Editing a minibinder against a Bacillaceae transposase

The surface this binder covers, on a transposase from Bacillaceae, is made mostly of helices and a connecting loop. It combines leucine, tryptophan and phenylalanine side chains with basic residues along one helix and acidic and polar ones in the loop.

The target sequence is: MVNYRKILELYLEEVSQRTISSSTGHSRNTVSDVVQRAKKLGVESLNDTMTNPWLEAFLFPEKQAVEKGYFPIDWERVHKELQKKNVTLSLLHHEYSTEAREGGKIPYAYRTFCENYGKYAKKYKLTMPIRRKPGEVMEVDWAGTYIED

The starting minibinder, 93 residues long, is: QIVDVLELDMDAGPEYQIEQLEQLAAEIIRIAEEIGDEEIPFSYRNFLALGDFEELNAEQLRDIFRMLRRKYIKLLEEREERESGAADSDEDQ

Modelled complex:
């Protein structure tokens, strides 16, 4: 487990992220991710409830979902498959859900699957393929909206 | 533009204190969605769903409430800056 608490303790003491990386043994990317998530979500001081498990759940809720048995989504594959003719988010969600259940995992609901793909695409400035034929999924506005008409 | 100073009711029972905390988290989600941020609502909804607040004493609830209050105030400031900046940014661009 990443030592989230130690990383943030050192960061709040104004230790450089490079020194935090060497001191904790975590990569610079890991340290940067923890610090940026903490700043984004409002962890600006530490109290006694903020144990490593608490911080993991708060800062990286997707990791907590895996612990609870949710099947993680391979967004790079989803994006690549969406570029193929006649492939839709609905089809990919069905395949994902089947795989999750066969592995004894809990699939995310379709609405959540689509919302999270929208976030993935926005983060990497990706554009969904434009399909103008019958059955085509409309191009999605990535400026913070999710799939709708 | 007065930001209310919010405080957890330390004299109330735990059910009411948890309700106060949940209401503040819900307001954070609402403001974050209003300004177009989707990361904060995702994490905060997960936090509300899995927080196990019944396991916390009043002092621990207050510590969490104060963290939320700081985030709430910052989001209100960000929203106000966007509203003022939109009017001012026409001149600054």

The binder's second helix lies across target K40, L41, F58 and P61, while its third follows the target loop around E44 and T49. Every structure and binding effect here comes from computation, not measurement. Each mutant is built on, and compared with, the best design so far: the incumbent.

The predicted outcome of Y44W+M67W for engagement of the target is a large loss. Binder Y44, in helix 2, hydrogen bonds to the backbone of target L41 and rests against F58, while M67, in helix 3, meets target M50, W54 and F58. With both tryptophans, the binder cannot be placed reliably. Crowding is plausible, but neither edit can be singled out.

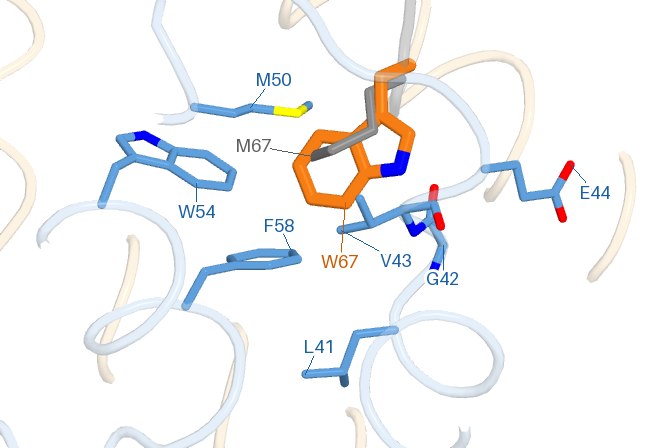
M67W on the earlier pose near target M50, W54 and F58, with the old side chain gray, the new one orange and target residues blue. Only one of the repeated predictions is pictured each time, with dashes for its possible hydrogen bonds; the text goes by what most predictions agree on, which may be fewer bonds.

Assuming the binder acquires F42S, the complex is expected to be much less stable. F42, in helix 2, leans on target P61. Serine makes no lasting contact and the binder shifts, suggesting that the ring against proline helps position this helix.

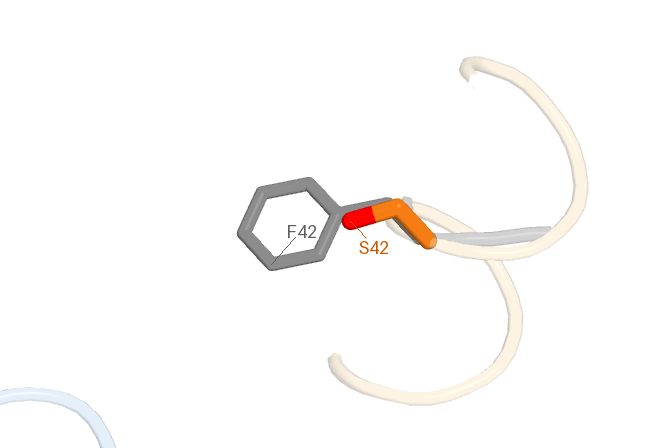
F42S, with the old binder laid onto the new pose and no target residue close enough to draw.

Compared with the incumbent, the binder carrying I40V shows a large loss of predicted affinity. Valine still touches target K40 from helix 2, as isoleucine does, but the binder moves, its F42 leaving target P61 and its F47 leaving target W54. The cost of this small trim seems to be paid elsewhere in the interface.

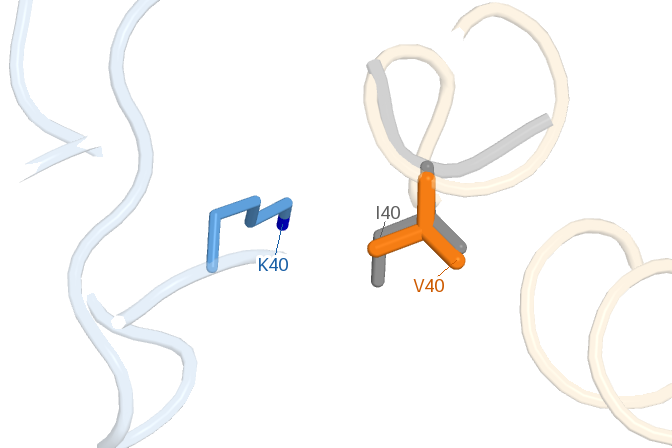
I40V beside target K40, with the old binder laid onto the new pose.

The S43E mutant's predicted affinity decreases sharply. S43, in helix 2, hydrogen bonds to target R37 and sits against L41. Glutamate could in principle pair with that arginine, yet no dependable binding arrangement emerges. The site may be too tight for a longer, charged side chain.

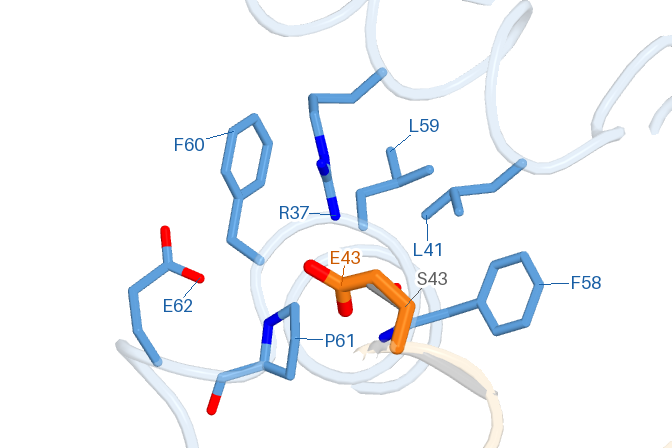
S43E on the earlier pose, near target R37, L41 and F58.

Mutant I40D+R70S, modelled against the target, gives a large loss in affinity. In the incumbent, I40 lies against target K40, and R70 in helix 3 hydrogen bonds to target S45. The mutant's placement is uncertain, and either the new charge in a packing position or the missing arginine could be responsible.

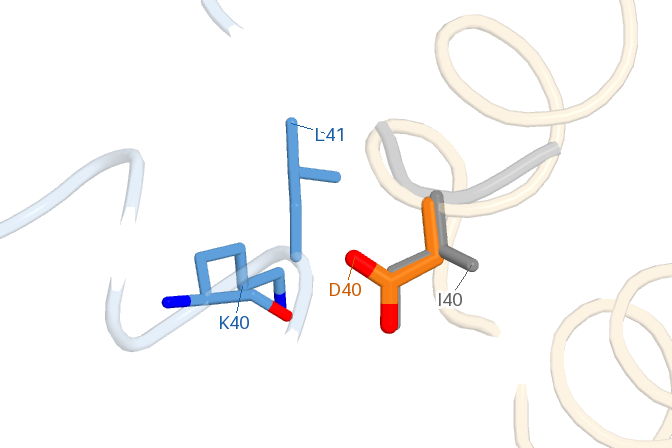
I40D on the earlier pose, beside target K40 and L41.

For Q60H+I64Y, the predicted outcome is an improvement in engagement, and this mutant becomes the incumbent. Both edits sit in helix 3. H60 keeps glutamine's contact with target T49 and adds a hydrogen bond to D48. Where I64 only grazes target N47 and T49, Y64 hydrogen bonds to T49 and W54 and nestles against M50 and W54. Rings with polar groups appear to suit this partly polar, partly greasy patch.

The binder also shifts. Its E39 trades packing for a salt bridge with target K40, I40 reaches target L41, and F42 reaches target E62, while D63 loosens from target N47 and M67 from target W54.

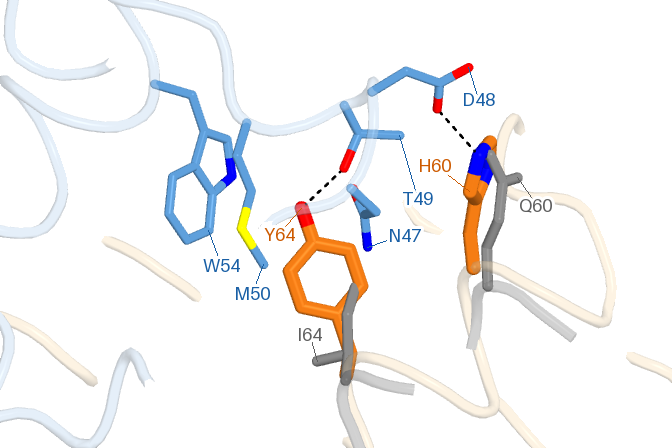
Q60H+I64Y near target D48, T49, M50 and W54, with the old binder laid onto the new pose.

If the binder acquires R30G+N46D, the complex is predicted to be far less stable. R30, in helix 1, touches target T127, and N46, in helix 2, contacts target P61 and hydrogen bonds to the backbone of A57. The mutant has no convincing placement. Glycine may weaken the helix, or aspartate may fail to replace asparagine as a hydrogen bond donor.

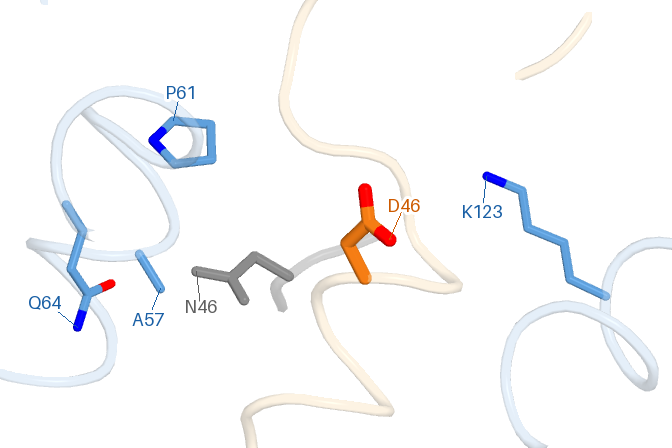
N46D near target A57, P61, Q64 and K123.

Against the incumbent, the binder carrying Y44Q shows a steep loss of computed affinity. Tyrosine hydrogen bonds to the backbone of target L41 while pressing on L41 and F58. With glutamine, the binding mode is unresolved. It can also form hydrogen bonds, but probably lacks the reach and broad surface of the ring.

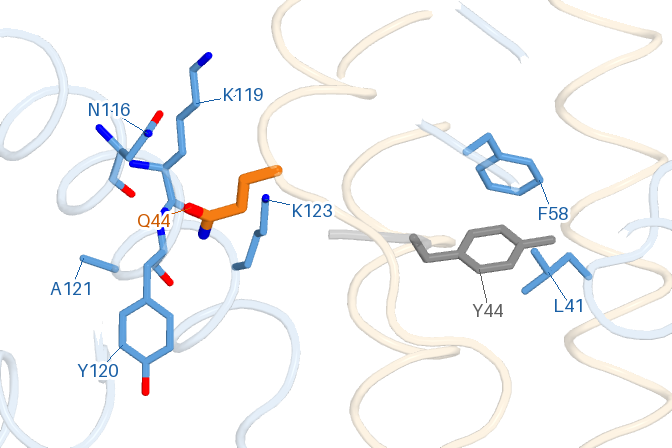
Y44Q on the earlier pose, with target residues including L41 and F58.

The E22Q mutant's predicted affinity increases, making it the incumbent. Neither glutamate nor glutamine at this helix 1 position holds a steady contact with the target. Elsewhere, binder E38 gains a contact with target K119. Removing a charge may act indirectly, but the contacts do not really explain the gain.

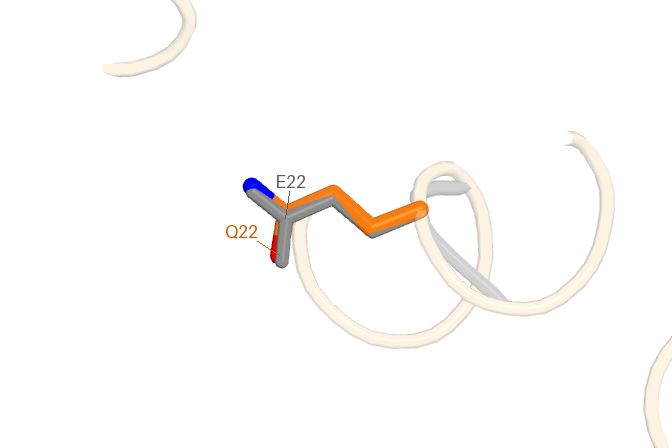
E22Q, with the old binder laid onto the new pose and no target residue near enough to show.

Mutant K74R, modelled against the target, shows essentially no change in affinity, so the incumbent stays. Lysine and arginine both form a salt bridge from helix 3 to target E44, suggesting that either positive charge serves. An added salt bridge between binder E38 and target K123 brings no clear benefit.

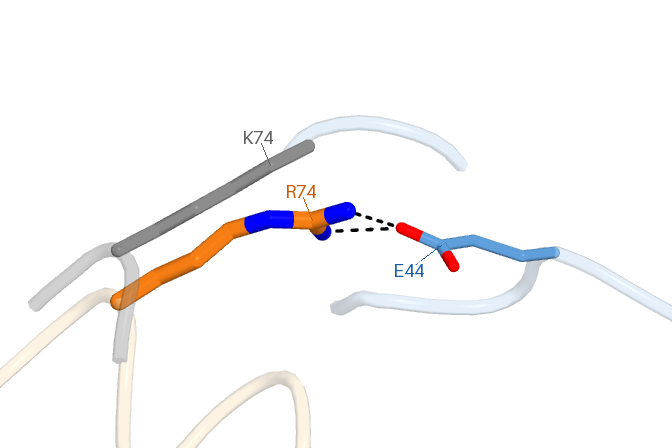
K74R beside target E44.

The computed outcome of E39L for target engagement is a heavy loss. E39, early in helix 2, forms a salt bridge with target K40. Leucine cannot do this, and the mutant finds no well-defined position. An acid appears to matter opposite this basic stretch.

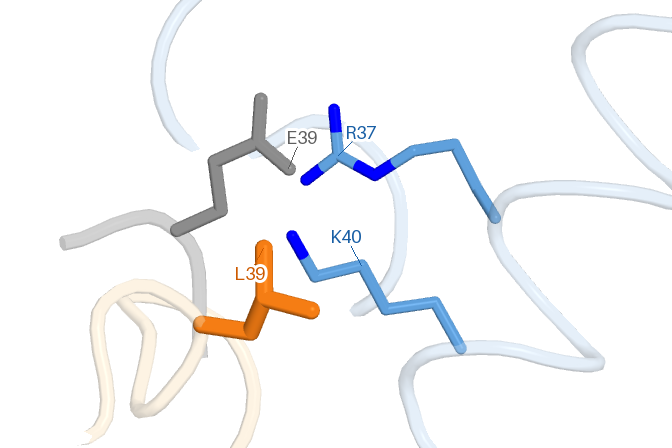
E39L on the earlier pose, near target R37 and K40.

With G36M+F42K in the binder, the complex is expected to be much less stable. G36 sits in the loop before helix 2 without a persistent target contact, while F42 covers target P61 and E62. The mutant cannot be positioned with confidence. Losing the ring echoes F42S, though replacing a flexible loop glycine could also hurt.

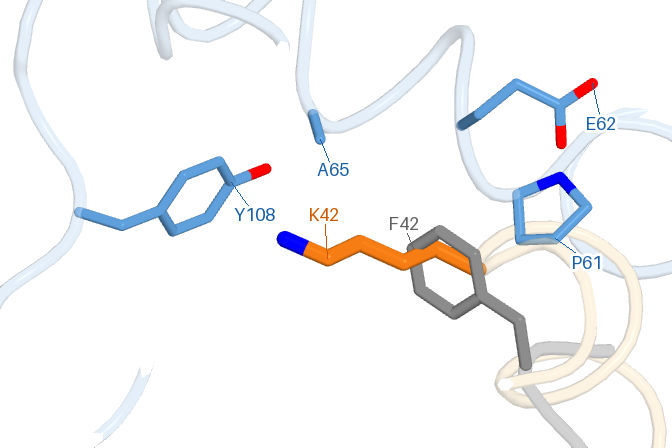
F42K on the earlier pose, near target P61, E62, A65 and Y108.

Relative to the incumbent, the binder carrying E38D shows about the same predicted affinity, and the edit is not kept. E38, at the start of helix 2, rests on target K119, whereas the shorter aspartate just brushes target K123. The K119 contact therefore looks dispensable.

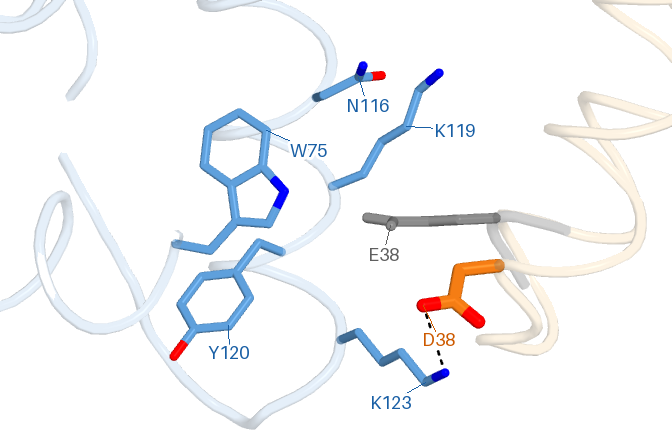
E38D with target residues including K119 and K123.

The D37E+I40F mutant's computed affinity falls steeply. Binder D37, in the loop, forms a salt bridge with target K40, and I40 fits against target K40 and L41. Afterwards there is no reliable arrangement to inspect. Both edits add bulk around the same lysine, so either might disturb the fit.

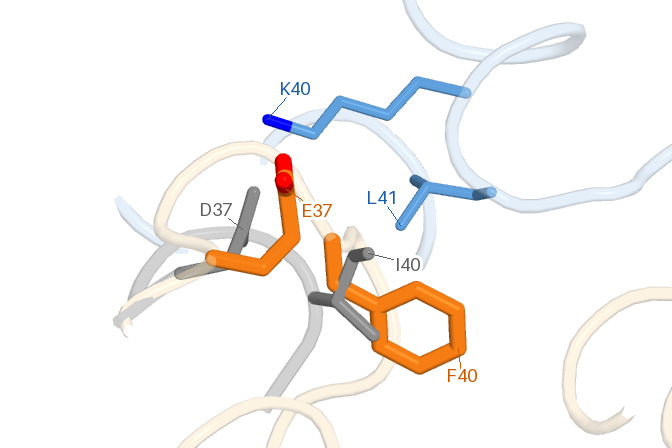
D37E+I40F on the earlier pose, beside target K40 and L41.

Mutant M67P, assessed against the target, suffers a large predicted loss in affinity. In the incumbent, M67 lies against target G42, V43 and F58. Proline only skims target G42, E44 and S45, and the binder shifts, with its D63 regaining target N47. Proline likely costs both the long nonpolar reach and the regular backbone of helix 3.

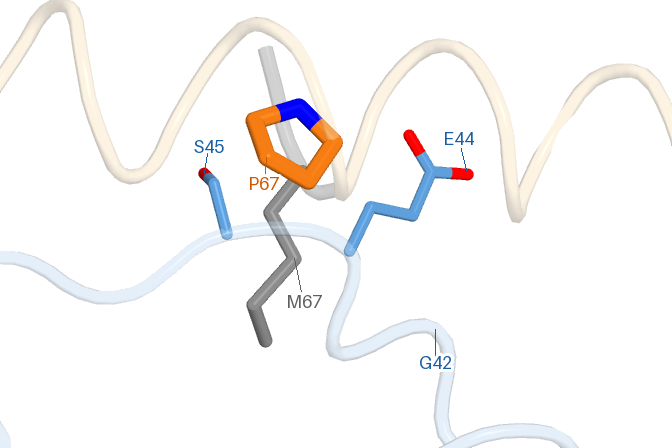
M67P near target G42, E44 and S45, with the old binder laid onto the new pose.

The outcome of Y44F for engagement is a predicted loss, though a milder one than with Y44Q. Phenylalanine stays against target F58 but has no hydroxyl for the backbone of L41, and binder I40 and K71 also lose their packing on target L41. Together, the two mutants suggest that ring and hydroxyl each contribute.

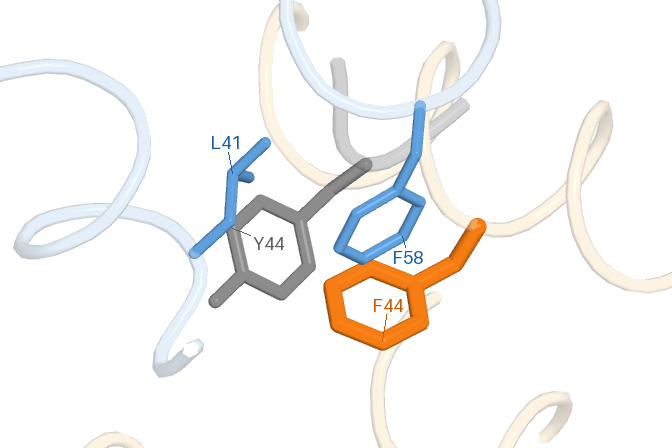
Y44F beside target L41 and F58.

Should the binder acquire Y64L, the modelled complex becomes far less stable. Y64 hydrogen bonds to target T49 and sits against M50 and W54, while leucine scarcely reaches the latter pair. This isolates position 64 from the earlier double edit and supports a real role for tyrosine, leaving the share of binder H60 unknown.

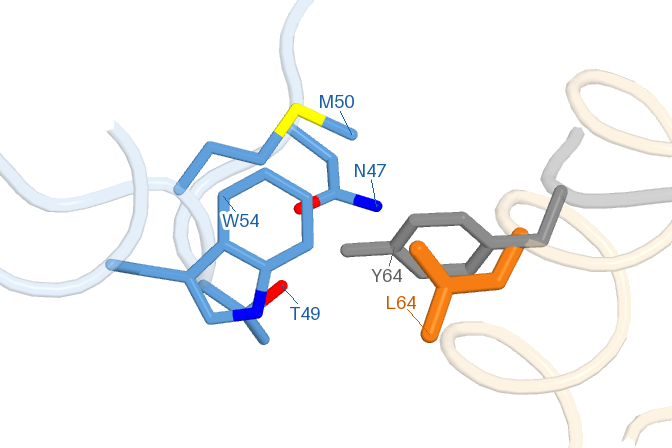
Y64L near target N47, T49, M50 and W54.

Compared with the incumbent, the binder carrying I40T+D63Q shows no real change in predicted affinity, and neither edit is kept. T40 retains isoleucine's contact with target L41 but not K40. In helix 3, Q63 turns a glancing contact with target N47 into a hydrogen bond, and binder Y64 also reaches N47. Binder E39 moves its salt bridge from target K40 to R37, while packing against K40. Threonine may be tolerated, or glutamine may offset its cost.

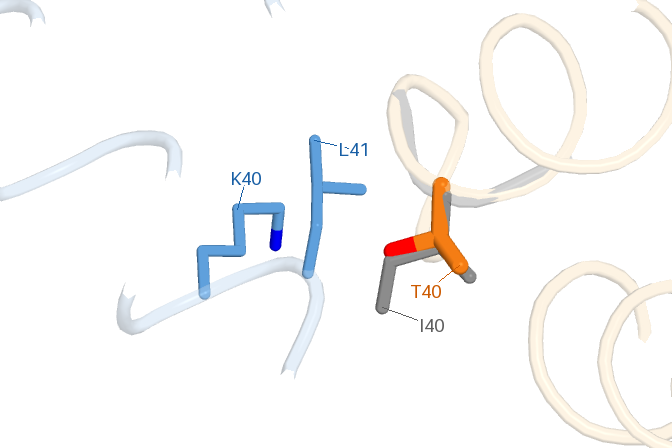
I40T beside target K40 and L41, with the old binder laid onto the new pose.

The best design overall carries E22Q+Q60H+I64Y. It is predicted to bind better than the start, and its interface is modelled with confidence.

Its sequence is: QIVDVLELDMDAGPEYQIEQLQQLAAEIIRIAEEIGDEEIPFSYRNFLALGDFEELNAEHLRDYFRMLRRKYIKLLEEREERESGAADSDEDQ

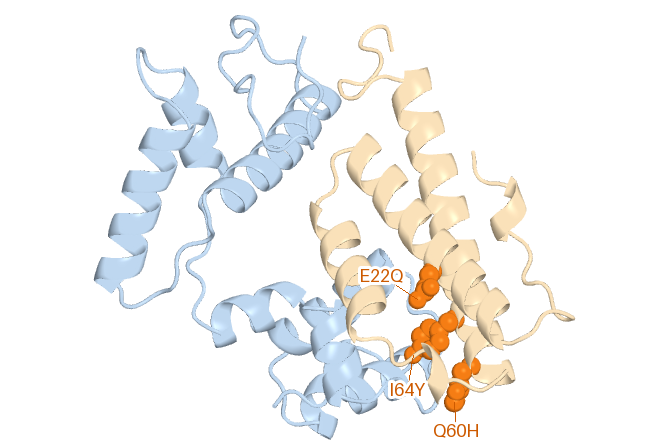
The final complex, with the target pale blue, the binder pale orange and the side chains that differ from the start as orange spheres.

The predictions favor a binder that meets this target's nonpolar patch with aromatic rings and hydrogen bonds to its rim. Tyrosine does both at binder position 44, against target L41 and F58, and at 64, against target T49, M50 and W54. They also favor phenylalanine at 42 over target P61, a small serine at 43, and an acid at 39 facing target K40. Binder F47 and M67 complete the packing around target F58, although F47 is never edited. Histidine at 60 accompanies the gain with Y64, and glutamine at 22 helps for unclear reasons.

There is predicted latitude for either acid at binder position 38, and for lysine or arginine at 74 opposite target E44. Isoleucine is the safest choice at 40, where valine fares badly and threonine holds level in the company of D63Q. The changes to avoid are removing the rings at 42, 44 or 64, the hydroxyl at 44 or the charge at 39, and placing glutamate at 43 or proline at 67.